# Side-chain replacements in a minibinder against a GIY-YIG nuclease family protein

A phenylalanine, set on a helix among polar and charged neighbours, was the most distinctive residue of the site examined here. The target was a GIY-YIG nuclease family protein from Burkholderiales, possibly a single domain of it, and the binder was a 92-residue minibinder with three helices. Every structure and every effect on binding described below was predicted by computer, and none was measured.

Target sequence: MATSPVLPSGAAAQRRALIRHYKDNPPPMGVYAVRCDAAQLVCVQSSMNLPGAFNRDQFQLRMGGHPDRPLQQAWHTYGEAALRFEVLDTLKRRADATDADYRSELAALRALWHEELAP

Starting binder sequence: GFFKPDYGQKLLNKLGELRDDIEEVLEDVKAGGDSKALLKKLAKLHRKFEAVADKFEEDNPAATADFRATYYFIINETNPIMLEILDVAKAQ

The two are predicted to dock like this:
Amino acid sequence: MATSPVLPSGAAAQRRALIRHYKDNPPPMGVYAVRCDAAQLVCVQSSMNLPGAFNRDQFQLRMGGHPDRPLQQAWHTYGEAALRFEVLDTLKRRADATDADYRSELAALRALWHEELAP
Amino acid sequence: GFFKPDYGQKLLNKLGELRDDIEEVLEDVKAGGDSKALLKKLAKLHRKFEAVADKFEEDNPAATADFRATYYFIINETNPIMLEILDVAKAQ
């Protein structure tokens, strides 16, 4: 029977249009780096939702609670402007793959980039 | 596993509730509320929001395209609001 999700609260027509957009154009997923050249630091991460991951990292750094402690220290020492976000690689969605498949592929891709960028 | 739409929906509902609470924090900061207290509240809401988001991803690896679209919409709608709260609070 109906398995479609129900949007919690808000302007229904606008939210349906935005959700339809996300269905047709899912957010990019891939591997990215947060760099601080002054600290000689490159933090490599992966995400199934790159825009969300960038915003989350920025929020966590600004609040002082980012889980990568060297990155948080670099933020404190050199300031927000000294950090930059860079997409290293992307992974396209496929009709026959699950989220678990993508997470496994992203973990492998992150590991390759982490090794590539290691000093 | 297979996708459990009722469970997935409960997690999406919780995310929506947390998004609404976060939107209320934005309104309160814009109205001149106590920025220190509101940022403390935001930190607590963020932790809860991230925990529910992580659980959605962990427990629903086979979510349908409709559920994934709704999930990503909520995440990508909410995260910028959290950053806006920080900007507005800083300007005060």

At the start, the binder's Leu42, His46, Met82, Leu83 and Leu86 surrounded that phenylalanine, the target's Phe59. Further along the interface, the binder's third helix lay against the target's Leu18, Ile19 and Tyr22, and salt bridges reached several target arginines. All replacements were made in the binder, and each mutant was built from and compared with the best design so far, called the incumbent.

## 1. E58L and L83R

The pair E58L and L83R was predicted to diminish binding. The binder's Leu83 had packed against the target's Asn55, Gln58, Phe59 and Arg62, whereas arginine offered only a hydrogen bond to Asn55. The binder's Asn79 also lost its hydrogen bond to the backbone of target Gly52. Since the new leucine in helix 2 merely grazed target Arg103, the lost packing at position 83 seemed the likelier cause.

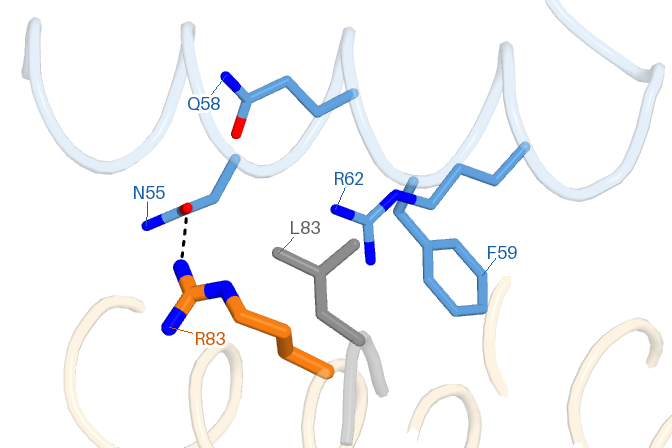
L83R beside target Asn55, Gln58, Phe59 and Arg62, with the old side chain in gray, the new one in orange and the target's residues in blue. Dashes in these pictures mark polar contacts in a single prediction; a bond that most other predictions lack is treated as absent in the text.

## 2. L11H and H46Y

Together, L11H and H46Y were expected to help, and this mutant became the incumbent. In the binder's second helix, Tyr46 kept the histidine's packing on target Phe59 and also reached target Gln60, packing against it and forming a hydrogen bond. The longer aromatic side chain plausibly covered this partly polar surface better. Binder position 11 made no lasting contact before or after, though its contribution was not tested separately.

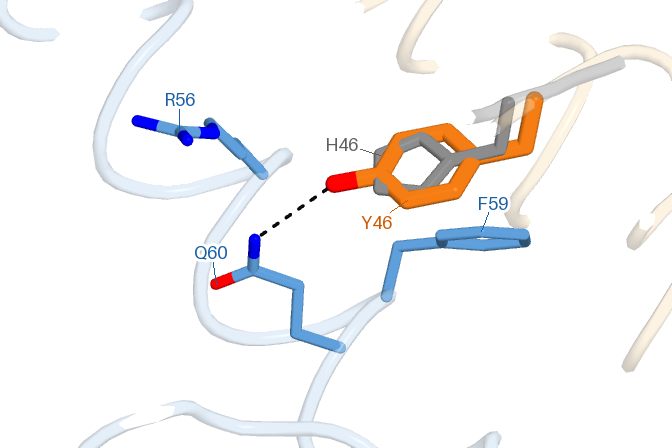
H46Y with target Arg56, Phe59 and Gln60.

## 3. A43F and D66E

Predicted binding hardly moved with A43F and D66E, so the incumbent stayed. The binder's Phe43 packed on target Phe59 and Met63, where alanine had only brushed Met63, but binder Leu86 lost its hold on that methionine. The binder's Glu66 still lay against target Lys23, without the aspartate's salt bridge. Gains and losses may have cancelled.

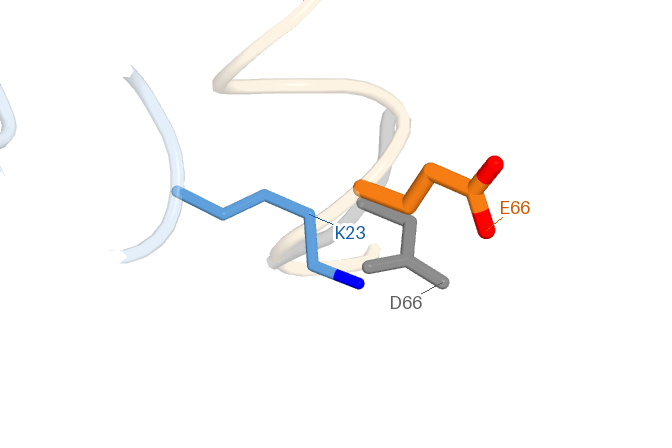
D66E next to target Lys23.

## 4. Y72W and L83F

Y72W with L83F was expected neither to help nor to hurt. The binder's Trp72 kept the tyrosine's contacts with target Tyr22, Pro27 and Asn49 and added Pro26 and Arg93, while binder Phe83 touched the same residues as leucine had. Elsewhere, binder Tyr46 parted from target Gln60. Both positions apparently accepted a larger hydrophobic group without net benefit.

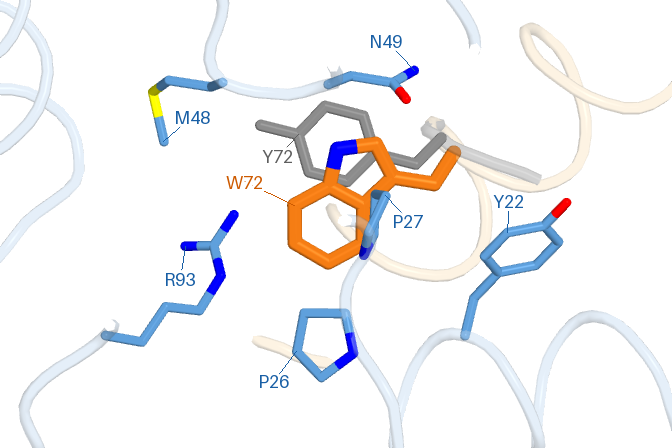
Y72W among target Tyr22, Pro26, Pro27, Met48, Asn49 and Arg93.

## 5. Q9N and E23L

A boost in binding was predicted for Q9N with E23L, and both were carried forward. Neither new residue touched the target steadily. The salt bridges from binder Glu23 and Glu77 to target Arg15 disappeared, as did that arginine's closeness to the like-charged binder Arg19. Instead, the binder's Pro5 and Tyr7 packed on Arg15. The benefit may therefore have been indirect, arising as the binder's N-terminal loop settled against the arginine.

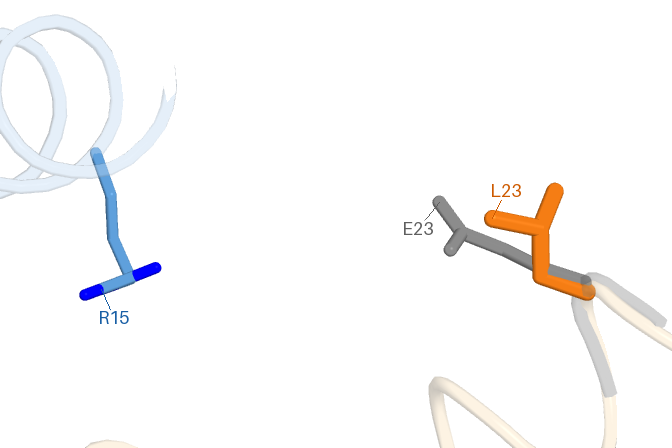
E23L near target Arg15.

## 6. R68W and M82F

The mutant carrying R68W and M82F was expected to hurt binding. Binder Arg68 had formed a salt bridge with target Asp99, despite lying near target Arg93. Tryptophan packed and hydrogen-bonded there but could not pair charges, and binder Pro61 lost its backbone bonds to target Asp99 and Ala100. Binder Phe82 met target Phe59 as methionine had. The missing charge was a plausible cause, although the added bulk at position 82 could not be excluded.

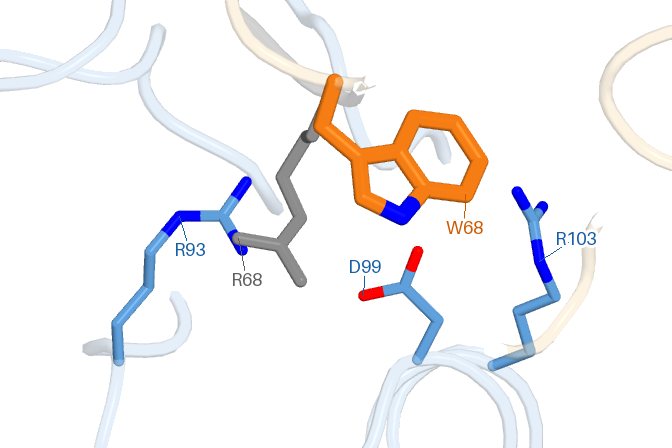
R68W with target Arg93, Asp99 and Arg103.

## 7. L39V, A65S and Y72F

L39V, A65S and Y72F left predicted binding essentially unchanged. The binder's Phe72 reproduced the tyrosine's packing on target Tyr22, Pro27 and Asn49, suggesting that the hydroxyl was dispensable. Binder Val39 sat more closely against target Met63, while binder Ser65 made weaker contact with target Lys23 than alanine had.

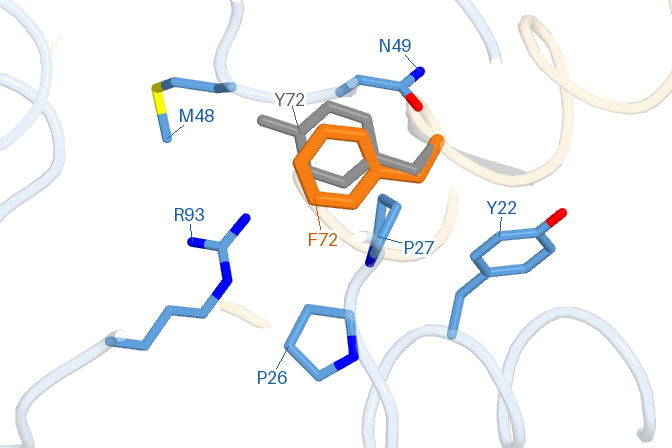
Y72F among target Tyr22, Pro26, Pro27, Met48, Asn49 and Arg93.

## 8. N60W and R68K

No appreciable change in binding was predicted for N60W with R68K. The binder's Lys68 preserved the salt bridge to target Asp99, consistent with either positive side chain serving there. In the nearby binder loop, Trp60 hydrogen-bonded to Asp99 and packed on it and on target Arg103. However, binder Glu57 lost its salt bridge to Arg103, perhaps offsetting that gain.

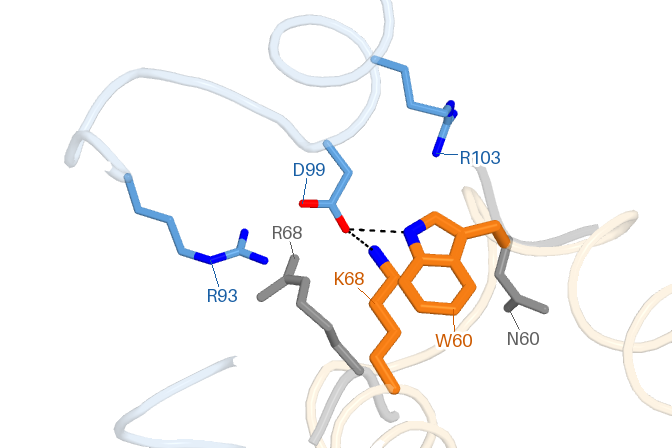
R68K and N60W beside target Arg93, Asp99 and Arg103.

## 9. A43Y and N76Y

Combining A43Y and N76Y was predicted to diminish binding sharply. The binder's Asn76 had packed on target Tyr22 and hydrogen-bonded to target Asn49, and tyrosine kept only the packing. Binder Tyr43 lay against target Met63. Because a similar ring at position 43 had been tolerated in mutant 3, suspicion fell on position 76, where a bulky ring may have fitted poorly in place of a small amide.

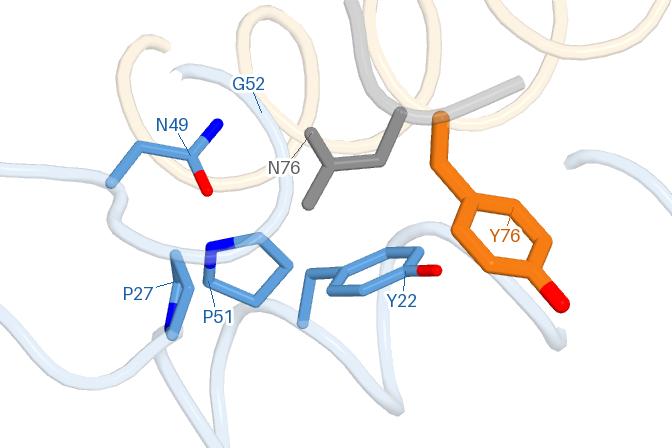
N76Y with target Tyr22, Pro27, Asn49, Pro51 and Gly52.

## 10. Y72I and I75L

Y72I and I75L were jointly expected to hurt. The binder's Ile72 retained target Tyr22 and Pro27 but no longer reached Asn49, and binder position 75 touched the target only lightly with either residue. Further away, binder Glu57 separated from target Arg103. A β-branched side chain may have suited this helical position poorly, but the contacts gave no clear explanation.

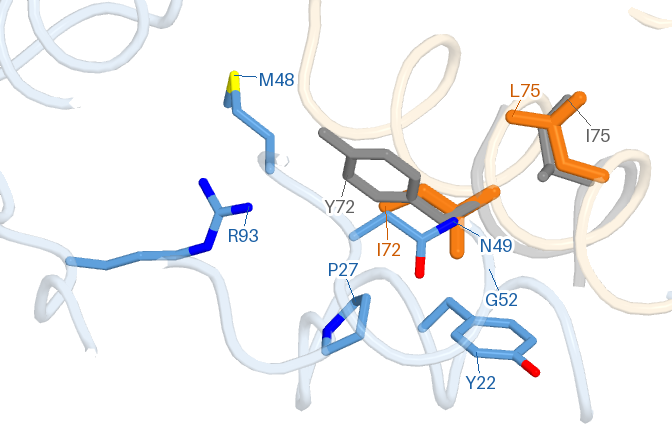
Y72I and I75L near target Tyr22, Pro27, Met48, Asn49, Gly52 and Arg93.

## 11. R19A, E58A and N79L

The replacements R19A, E58A and N79L were predicted to boost binding, and all three entered the incumbent. The binder's Leu79 gave up the asparagine's hydrogen bond to the backbone of target Gly52 and packed across Gly52, Asn55 and Arg56. Glycine leaves a helix surface open, which may have suited a nonpolar partner. Neither alanine made steady contact, but binder Phe2 gained packing on target Gln14 and a backbone hydrogen bond to Arg15, so the credit could not go to the leucine alone.

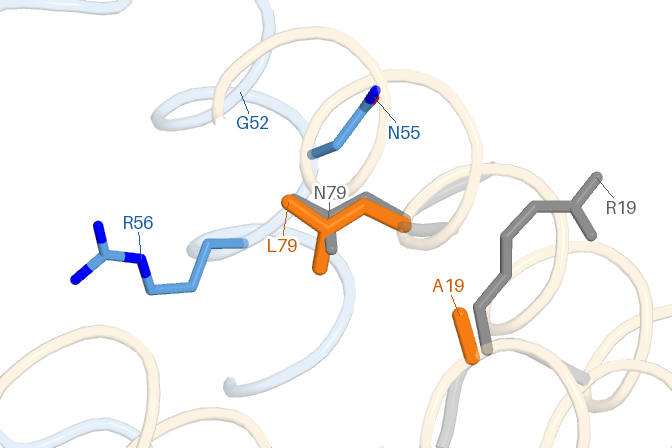
N79L and R19A, shown with target Gly52, Asn55 and Arg56.

## 12. P5E, P61E and Y72N

With P5E, P61E and Y72N, binding was expected to remain about level. The binder's Glu5 kept the proline's packing on target Arg15 and added a salt bridge. Binder Glu61 lost the backbone bonds to target Asp99 and Ala100, and binder Asn72 touched Pro27 but not Asn49 of the target. Either the new salt bridge compensated or the lost contacts had mattered little.

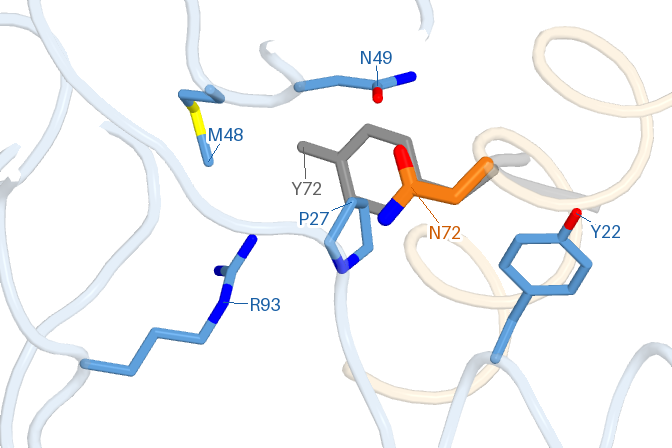
Y72N among target Tyr22, Pro27, Met48, Asn49 and Arg93.

## 13. F2M, P5S and Y72R

F2M, P5S and Y72R were expected to hurt severely. The mutant could not be placed on the target with confidence, so its contacts were unknown. In the incumbent, binder Phe2 had packed on target Ala11, Gln14 and Arg15, and binder Pro5 on Arg15. Changing both may have loosened the N-terminal loop, while an arginine at binder position 72 may have been repelled by target Arg93.

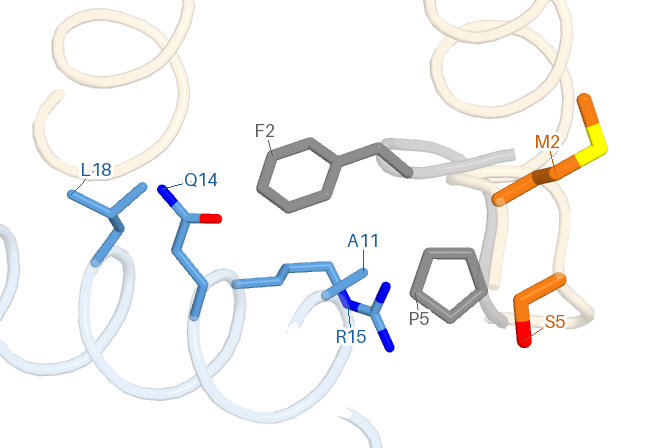
F2M and P5S beside target Ala11, Gln14, Arg15 and Leu18, with the mutant laid onto the earlier design's pose.

## 14. L42I and E77K

L42I with E77K made little difference to predicted binding. The binder's Ile42 packed on target Phe59 just as leucine had. Binder Lys77 gave up the glutamate's hydrogen bond and packing with target Tyr22 and lay against Leu18 instead, while binder Tyr72 regained Tyr22. Tolerance of this charge reversal suggested that an acid was not required at position 77.

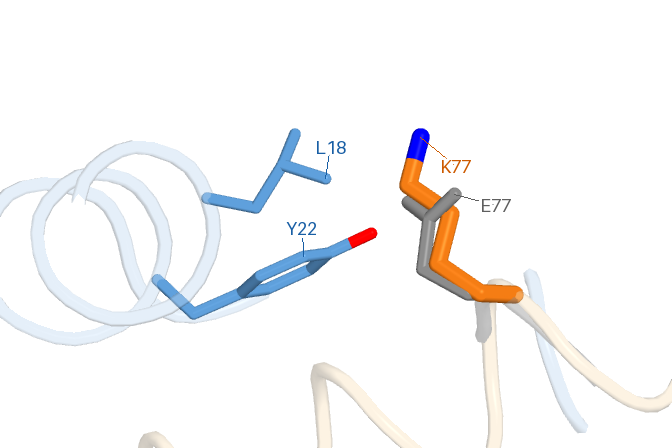
E77K with target Leu18 and Tyr22.

## 15. Y72L and F73Q

Neither a gain nor a loss in binding was predicted for Y72L with F73Q. The binder's Leu72 packed on target Tyr22, Pro27 and Asn49. Binder Gln73 kept the phenylalanine's contacts with target Leu18, Ile19 and Tyr22 but lost Arg15, against which binder Tyr7 now packed. Covering this patch apparently did not require aromatic rings at these two positions.

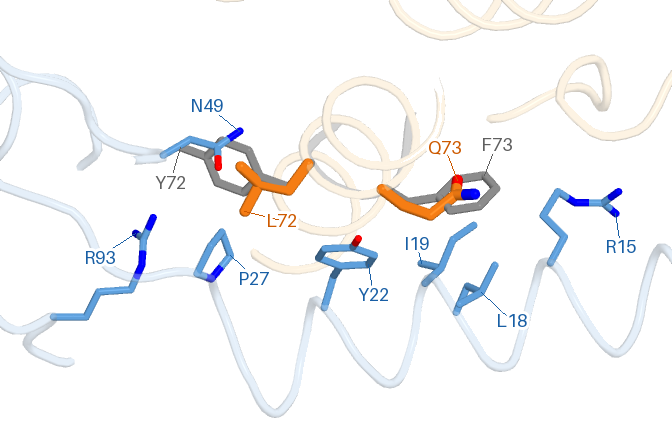
F73Q and Y72L against target Arg15, Leu18, Ile19, Tyr22, Pro27, Asn49 and Arg93.

## 16. A62G and A63T

The loop replacements A62G and A63T were expected to leave binding much as it was. Glycine removed the packing of binder Ala62 on target Thr98, and binder Thr63, like the alanine before it, only skimmed target Asp99. These small contacts at the edge of the interface seemed to contribute little.

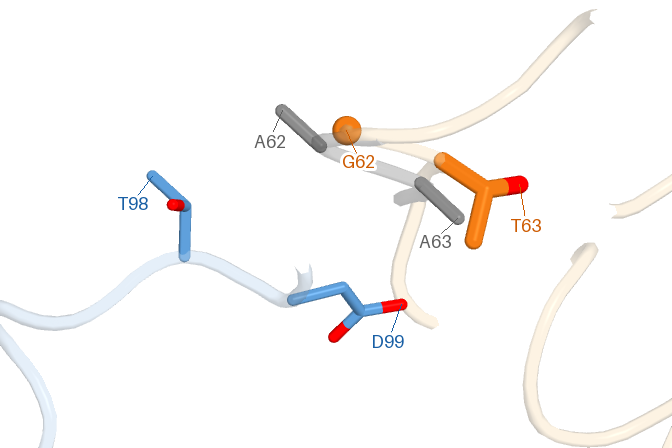
A62G and A63T next to target Thr98 and Asp99.

## 17. K10P, T70I and P80I

Predicted binding held steady with K10P, T70I and P80I. The binder's Ile70 packed on target Ile19, which threonine had only grazed, but this hydrophobic pairing brought no evident benefit. Binder position 10 remained out of steady contact, and position 80 stayed at the fringe of target Asn55.

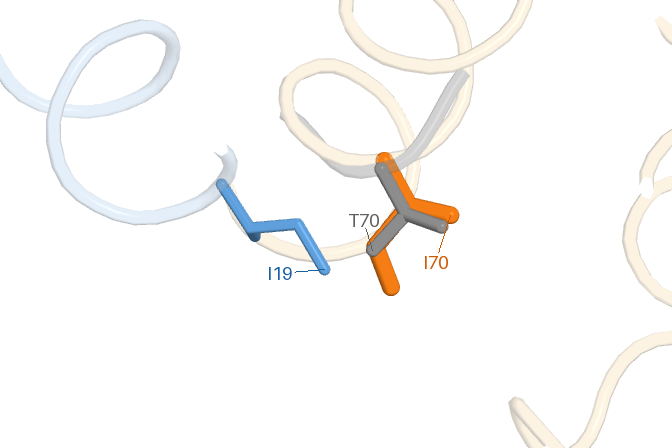
T70I beside target Ile19.

## 18. Y46I, E50P and F73M

Binding was predicted to diminish with Y46I, E50P and F73M. The binder's Ile46 abandoned target Phe59 and Gln60 for Met63. Binder Pro50 lost the glutamate's salt bridge to target Arg56, although binder Asp54 formed one instead, and proline can also distort a helix. Binder Met73 kept the same contacts as the tolerated glutamine of mutant 15, so the two helix 2 replacements were the more probable causes.

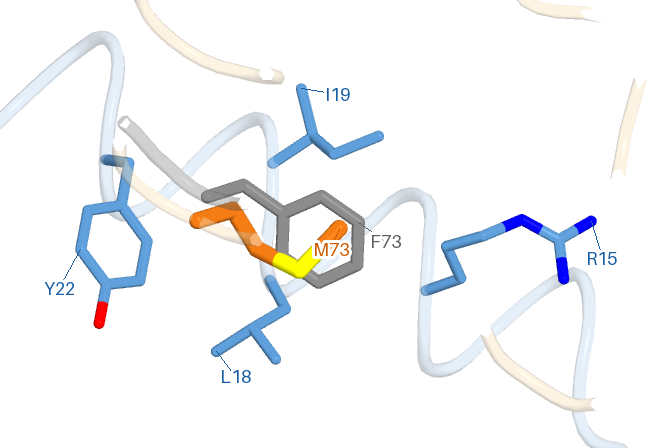
F73M with target Arg15, Leu18, Ile19 and Tyr22.

## 19. Y72H and P80L

Y72H and P80L were expected to have no real effect on binding. The binder's His72 packed on target Tyr22 as well as on Pro27 and Asn49, the tyrosine's partners, again suggesting a permissive position. Binder Leu80 was as peripheral to target Asn55 as proline had been.

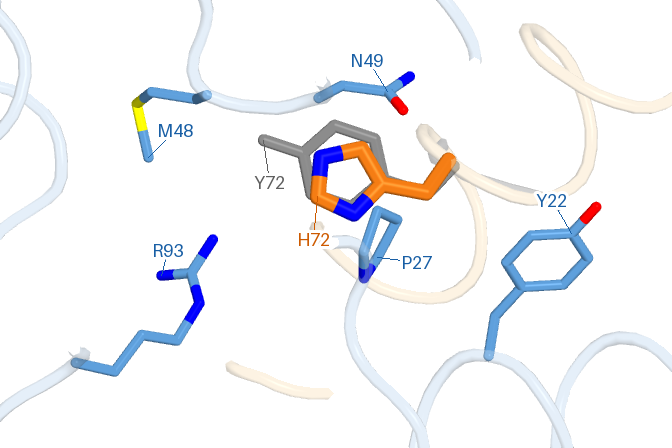
Y72H among target Tyr22, Pro27, Met48, Asn49 and Arg93.

## What the predictions favored at this site

The best design overall was mutant 11, which carried Q9N, L11H, R19A, E23L, H46Y, E58A and N79L. Its modelled interface was confident, and it was predicted to bind far better than the starting design.

Final binder sequence: GFFKPDYGNKHLNKLGELADDILEVLEDVKAGGDSKALLKKLAKLYRKFEAVADKFEADNPAATADFRATYYFIINETLPIMLEILDVAKAQ

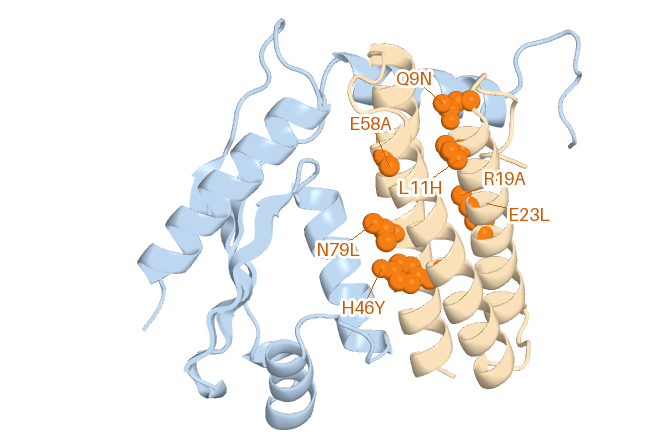
The final complex, with the target in pale blue, the binder in pale orange and the side chains that differ from the start as orange spheres.

The predictions favored enclosing target Phe59 with hydrophobic side chains at binder positions 42, 82, 83 and 86, together with a tyrosine at 46 that also reached target Gln60. Beside these, they favored leucine at binder position 79, over target Gly52. Around target Tyr22, the small polar Asn76 of the binder appeared worth keeping, whereas positions 72, 73 and 77 accepted varied chemistry. Target Arg15 seemed well served by packing from the binder's N-terminal loop, through Phe2 and Pro5. A positive residue at binder position 68 suited target Asp99, and acids at binder positions 50, 57, 66 and 87 paired with basic target residues, though they were not shown to be individually necessary.

Since replacements were always tested in groups, the cautions were inferences. The predictions argued against arginine at binder position 83, a bulky ring at 76, loss of the charge at 68, and isoleucine at 46 combined with proline at 50. They also disfavored the mutants with isoleucine or arginine at 72, the latter alongside the loss of both Phe2 and Pro5. Extra hydrophobic bulk at the rim of the interface generally brought no predicted gain.